Client: The target is a YolD-like family protein from Priestia, or possibly one domain of it. Where does my minibinder sit on it?

Target sequence: MKKWRAFASMPEQYIGLQEIINKQLEVPQPLLTEEQMEQINFTLIEALHTNKQVYLTYYKNGHHITDTGFIQFVDSLGDQFIFIDEVFELKNKMRLSELIDVRFT

Starting binder: STESERLLTRLVRLAAQNGIYVGVDILEDNLAEMGSEAERVALVRSLRRKLDRGIAKLRAAQQ

The two are predicted to dock like this:
Amino acid sequence: MKKWRAFASMPEQYIGLQEIINKQLEVPQPLLTEEQMEQINFTLIEALHTNKQVYLTYYKNGHHITDTGFIQFVDSLGDQFIFIDEVFELKNKMRLSELIDVRFT
Amino acid sequence: STESERLLTRLVRLAAQNGIYVGVDILEDNLAEMGSEAERVALVRSLRRKLDRGIAKLRAAQQ
């Protein structure tokens, strides 16, 4: 069964504008040291167990994105975690390899 | 275009106007789990109510 795609029929003007903005602001994915990755993993696990709110900064499609929310699940071996954003309360399945920073609010 | 698509387009525009990030792939993943257009519309309307609250909180914090 084909996956439903929300923006397949969006007006071309809207899609084109988003593409232009995204390309003009793209940066390469940052390279983190082993120490930075260890600290991120430690903080993620602490956030998971304490259910305390974090600022999450991650790399997606050429951009650094910072969101606020909670960590619900972490699978380091599977390179994934679940983040619940503050505004929409949606589950965001993300890769640990996309993380740039995580810190408590 | 469908009602869910029109509502979602307006949701995304409103979020952008207020500096609130909306990941299109995340929205698509959550909406793809819905089995009907009615369920997709209901989800998008729920997200709009949450967005309206988020905008109100941001404006209150600026005071």

Consultant: The three-helix binder lies against target strands bearing K60, I65 and E89 to N92, and a loop running from E86 to F88. It also meets the target's N-terminal stretch. All structures and effects here are computed, not measured: they come from predicted complexes assessed at the interface.

Client: Binder R13 in helix 1 rests on target Y14. Binder K50 in helix 3 touches target F88, hydrogen-bonds to its backbone and forms a salt bridge with E89. Is R13D/K50I bad news for binding?

Consultant: Yes, predicted binding weakens. No reliable pose emerges, so the new contacts are unknown. Isoleucine cannot make lysine's polar links, but the charge reversal at 13 may also contribute.

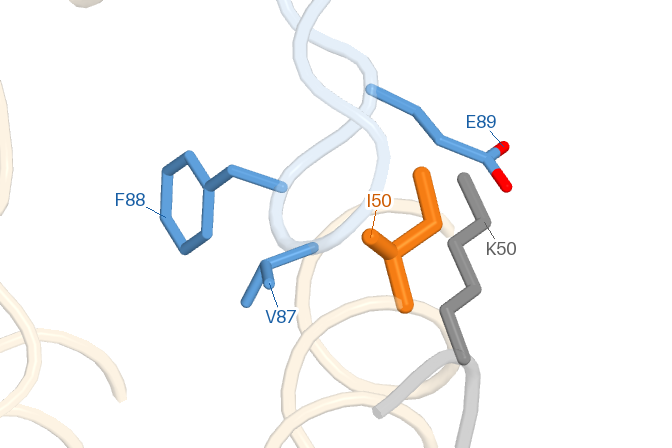
K50I beside target V87, F88 and E89, with the old side chain gray, the new one orange and target residues blue. In every panel, a dashed line is a polar contact in that particular model; the text follows the consensus of the predictions, so the two can differ.

Client: Verdict on R13L/K50Y, replacing the same partners of target Y14, F88 and E89?

Consultant: Detrimental in the prediction, again without a dependable pose. Tyrosine can hydrogen-bond but offers E89 no positive charge, a plausible cost that cannot be separated from R13L.

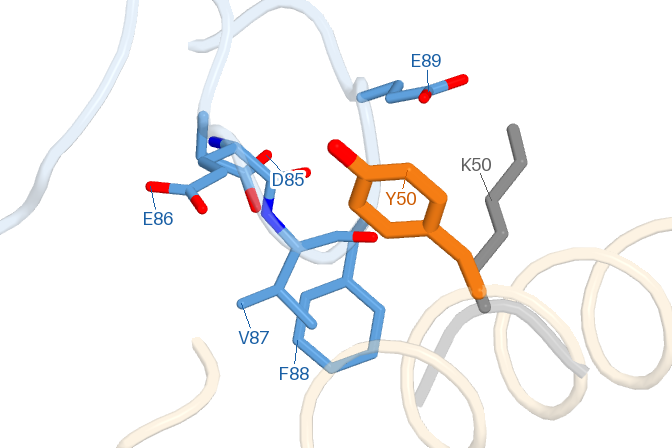
K50Y laid onto the earlier pose, beside target D85 to E89.

Client: Binder I26 in helix 2 touches target N92. I26N/K50I, which also changes the lysine facing F88 and E89: good idea or bad?

Consultant: Bad idea; modelled binding drops, and the binder's placement is uncertain. All three designs lose K50, which casts suspicion on that change, though none isolates it.

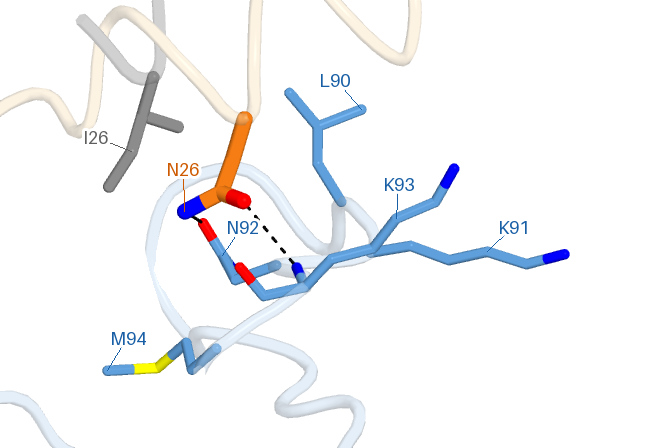
I26N beside target L90 to M94.

Client: In the loop after helix 1, binder Y21 leans on target I65, while G23 has no steady partner. Does Y21H/G23P bind less well than the start?

Consultant: No, it is predicted to bind better and becomes the best design so far. H21 keeps I65 and adds packing and a hydrogen bond with target D67, while P23 meets F88. Binder N30 and L47 lose target L90. Histidine may suit the acidic neighbour, and proline may stiffen the loop while covering the aromatic ring. Both swaps carry forward, their shares unknown.

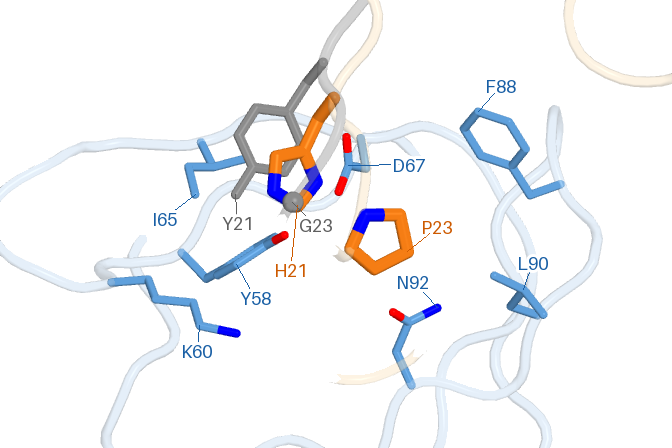
Y21H/G23P with target residues including I65, D67 and F88.

Client: Binder D29 in helix 2 now only grazes target K3. Is complex formation favoured or disfavoured by D29E?

Consultant: Neither, as computed. E29 keeps the charge but finds no lasting partner, so its extra length seems to add nothing. The swap is not kept.

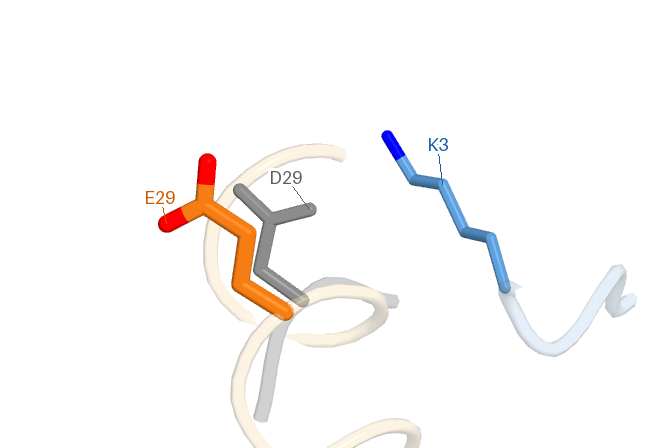
D29E beside target K3.

Client: In helix 3, binder R40 lies against target W4, and K50 still meets F88 and E89. Does R40M/K50M hold on as well as before?

Consultant: No, it is expected to hold less well, and no pose can be trusted. Methionine resembles lysine's greasy stem without the charge, hinting again that the salt bridge matters, although R40M could share the blame.

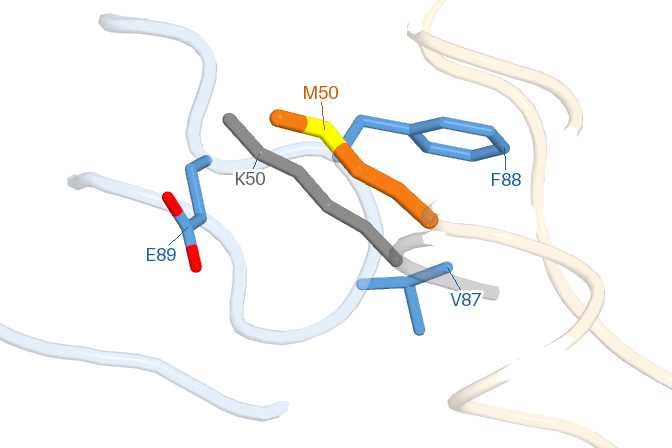
K50M beside target V87, F88 and E89.

Client: With binder I26 on target N92 and D29 brushing K3, may I ask whether I26D/D29Q is bad news?

Consultant: Neither good nor bad in the prediction, so it is set aside. D26 only skims target K91, N92 and K93, and Q29 has no stable contact. Target L90 gains binder P23 and loses L27. Isoleucine's bulk at 26 appears dispensable.

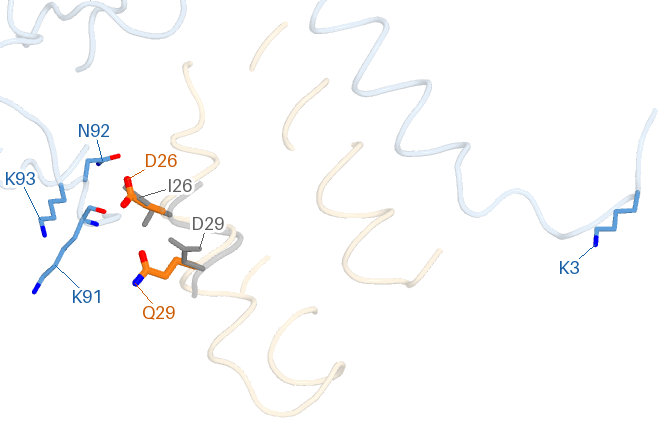
I26D/D29Q with target K3, K91, N92 and K93.

Client: Binder L8 in helix 1 contacts target W4 and A6, and L31 in helix 2 also touches W4. Verdict on L8K/L31A?

Consultant: Neutral for predicted binding, and not kept. Neither new residue holds a contact. Binder E5 also loses W4, L11 loses F88, and L47 replaces L27 on L90. Packing against the target's N-terminal stretch may contribute little.

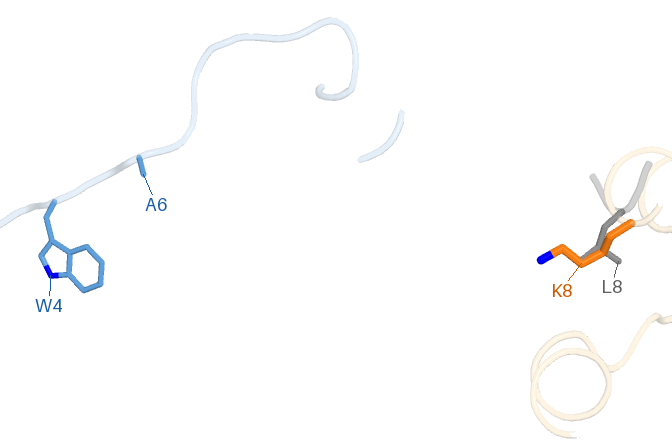
L8K beside target W4 and A6.

Client: Binder V22 in the loop and L51 in helix 3 both press on target F88. V22E/L51Y: good idea or bad?

Consultant: Bad idea; predicted binding drops sharply, leaving no credible pose. A charge beside a phenyl ring is costly to bury, and tyrosine may crowd the space leucine fits. Either could spoil the packing around F88.

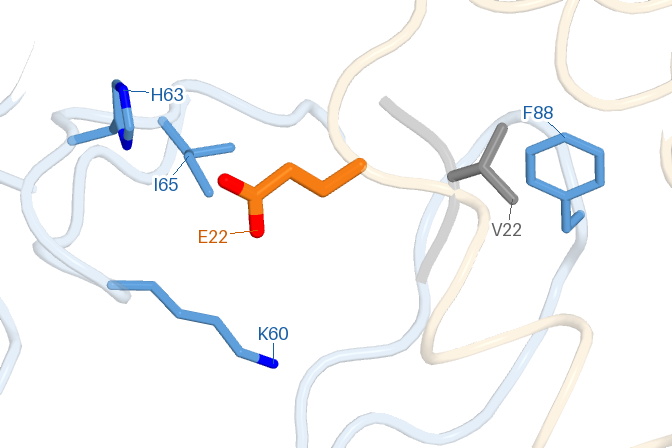
V22E laid onto the earlier pose, with target K60, H63, I65 and F88.

Client: Binder loop residues I20 and V22 touch target V87 and F88 respectively. Does I20M/V22L bind less well than the best design so far?

Consultant: No, about as well in the model, so the best is unchanged. M20 leaves V87, L22 keeps F88, and the pose shifts. Binder I26 and N30 reach target L90, with N30 also hydrogen-bonding to the K91 backbone, while E5 and L8 lose their N-terminal contacts. The gains and losses may cancel.

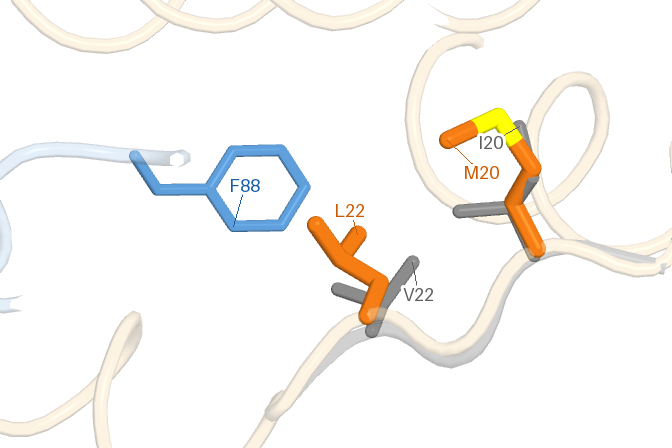
I20M/V22L near target F88, with the old binder laid onto the new pose.

Client: Binder I26 still sits against target N92. Is complex formation favoured or disfavoured by I26T?

Consultant: Strongly favoured in the prediction, making this the best design so far. T26 packs against target L90 and N92 and hydrogen-bonds to N92. Binder L47 gains L90 and E28 gains K3, while R40 loses W4. Threonine probably suits this mixed surface by offering a methyl group to the leucine and a hydroxyl to the amide, a pairing that isoleucine, aspartate and asparagine lack.

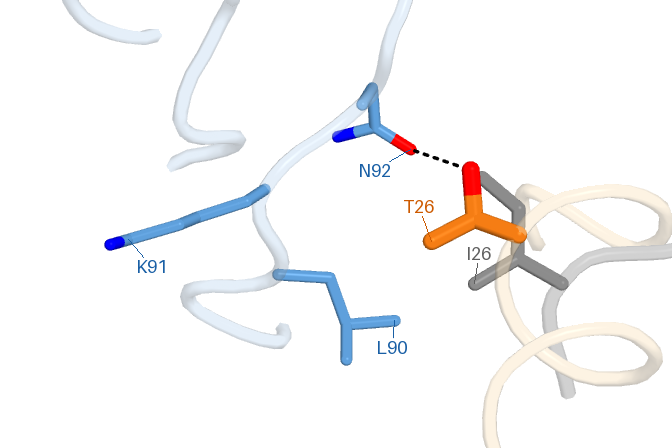
I26T beside target L90, K91 and N92.

Client: Binder R10 in helix 1 has no regular target contact. With T26 in place, does R10E hold on as well as before?

Consultant: Yes, about as well by computation, and R10 stays. E10 has no partner either, which probably explains why the reversed charge is tolerated. Binder E28 slips off target K3.

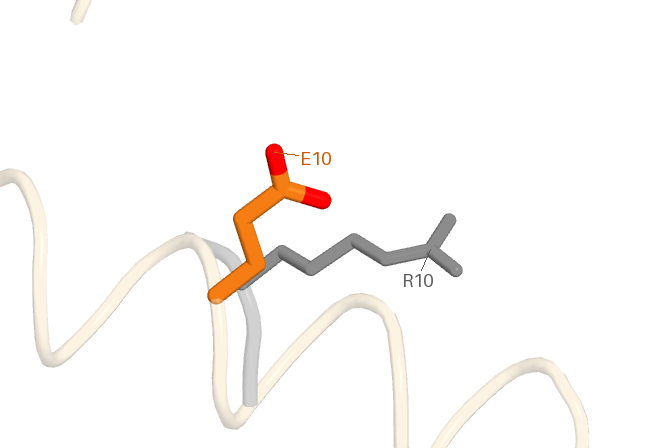
R10E, with no target residue close enough to draw.

Client: Binder E28 in helix 2 lies along target K3 and W4, while S46 in helix 3 has no steady partner. Is E28K/S46M bad news?

Consultant: No, predicted binding is much the same, and neither swap is kept. Neither new side chain engages the target, and binder E5 and L8 lose W4. Those N-terminal contacts again look expendable.

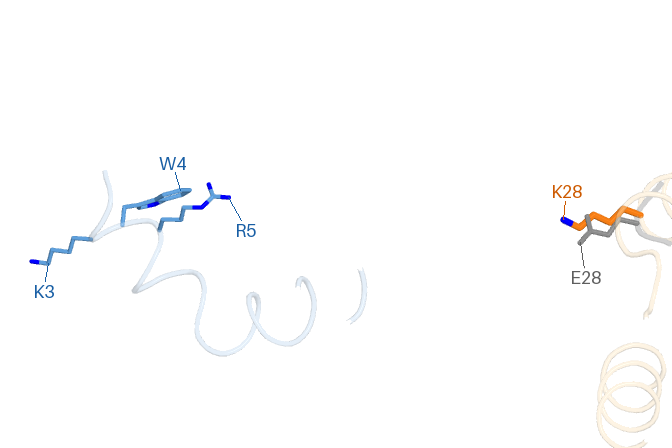
E28K beside target K3, W4 and R5.

Client: Binder L8 touches target W4, and V22 touches F88. Verdict on L8A/V22L?

Consultant: Detrimental, as modelled. Both positions keep their partners, and binder N30 gains target L90 and a hydrogen bond to the K91 backbone. However, packing is lost between L11 and F88, I20 and V87, and H21 and D67. Those indirect losses may be the cost, but V22L and a different swap at 8 were each tolerated in earlier pairs, so the cause is unclear.

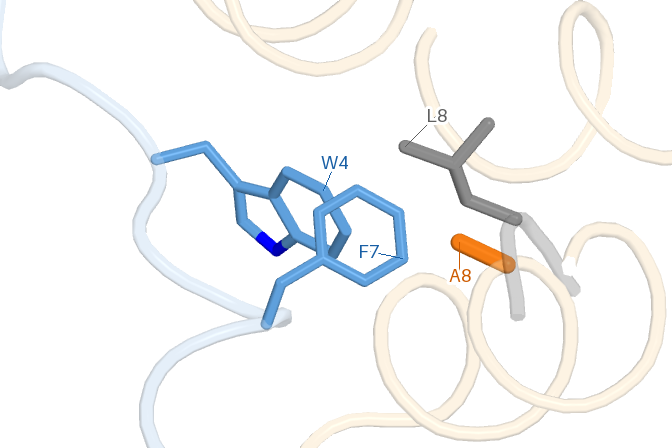
L8A beside target W4 and F7.

Client: Binder T9 in helix 1 hydrogen-bonds to the backbone of target A6. T9I: good idea or bad?

Consultant: Neither, really. Predicted binding holds steady, and T9 stays. I9 trades the hydrogen bond for nonpolar contact with target M10. Binder V24 and E28 gain F7 and R40 gains W4, while E28 leaves K3 and W4. It looks like an even exchange.

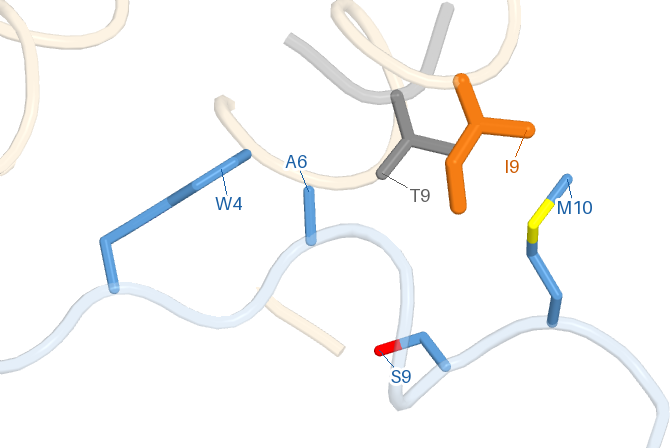
T9I with target W4, A6, S9 and M10.

Client: Binder R45 in helix 3 makes no lasting target contact. Does R45A bind less well than the best design so far?

Consultant: No, it is expected to bind just as well, and is not carried forward. A45 also lies outside the interface, and binder E28 loses target K3 and W4 at no evident cost.

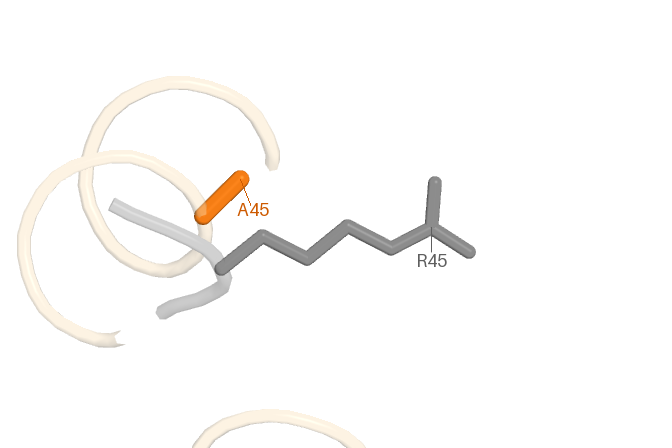
R45A, with no target residue near enough to show.

Client: Binder E5 in helix 1 rests on target W4, and L27 in helix 2 currently has no steady partner. Is complex formation favoured or disfavoured by E5D/L27I?

Consultant: Favoured in the prediction, so both swaps join the best design so far. D5 leaves the target, while I27 meets L90. Binder H21 switches its hydrogen bond from target D67 to Y58, L8 loses W4, and E28 loses K3. Isoleucine branches nearer the backbone and may fit L90 better, though the pair does not isolate that effect.

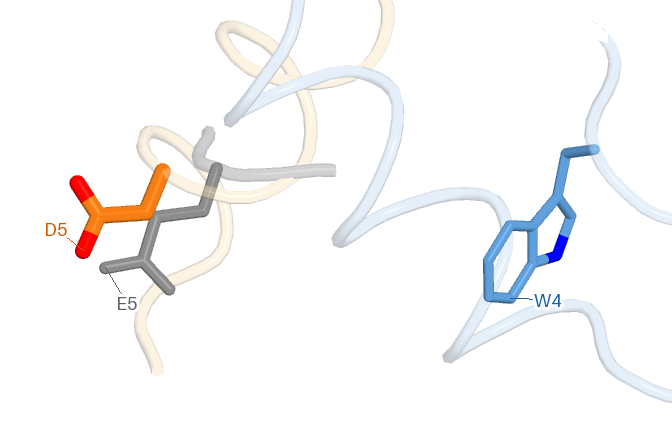
E5D beside target W4.

Client: Binder I20 touches target V87, while H21 lies against I65 and D67 and hydrogen-bonds to Y58. Does I20V/H21V hold on as well as before?

Consultant: No, its predicted hold is far weaker. Neither valine keeps a steady contact. Both probably fall short of the target, and valine's side chain cannot replace histidine's hydrogen bond. Since I20M lost V87 in a neutral design, H21V is the likelier cause, though that is an inference.

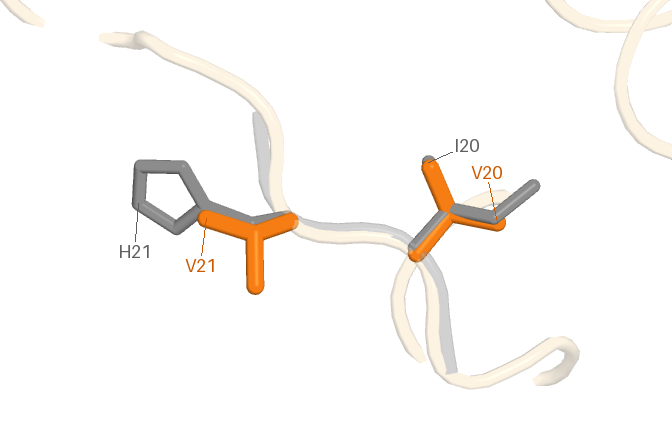
I20V/H21V with the old binder laid onto the new pose and no target residue close enough to draw.

Client: Binder L11 in helix 1 contacts target F88, and I27 contacts L90. May I ask whether L11Y/I27F is bad news?

Consultant: Yes, very bad news for predicted binding, with no reliable pose. Both swaps put large rings where smaller aliphatic side chains fit, so crowding at either position is plausible.

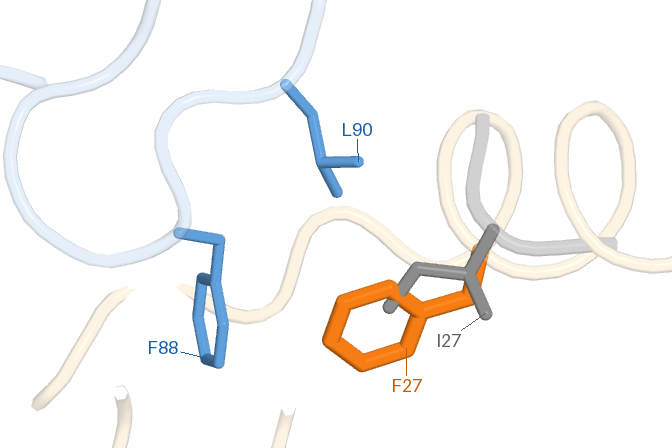
I27F laid onto the earlier pose, beside target F88 and L90.

Client: Which design comes out best overall?

Consultant: The one carrying E5D/Y21H/G23P/I26T/L27I. It is predicted to bind far better than the start, with a confidently modelled interface.

Its sequence: STESDRLLTRLVRLAAQNGIHVPVDTIEDNLAEMGSEAERVALVRSLRRKLDRGIAKLRAAQQ

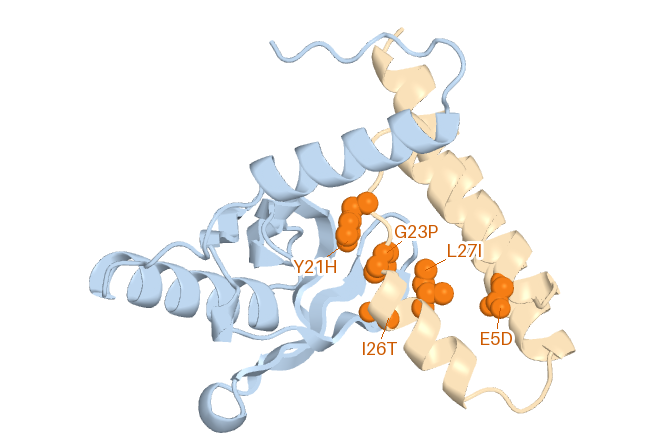
The whole final complex, with the target pale blue, the binder pale orange and side chains that differ from the start as orange spheres.

Client: What does this target want from a binder?

Consultant: The predictions favour a snug nonpolar cradle around target F88, built from binder L11, V22, P23, L47 and L51, with I27 and L47 covering target L90 and I20 beside V87. Around it they favour matched polar groups: histidine at 21 against target Y58, I65 and D67, and threonine at 26 spanning L90 and N92, the clearest gain from a single swap. Binder K50 pairs with target E89, and D25 with K60, though D25 is never varied.

They argue against charge or aromatic bulk in the cradle, shortening 20 and 21 together, and removing K50, although each warning rests on paired swaps. Changes away from the interface, and most of those facing the target's N-terminal stretch, make little predicted difference.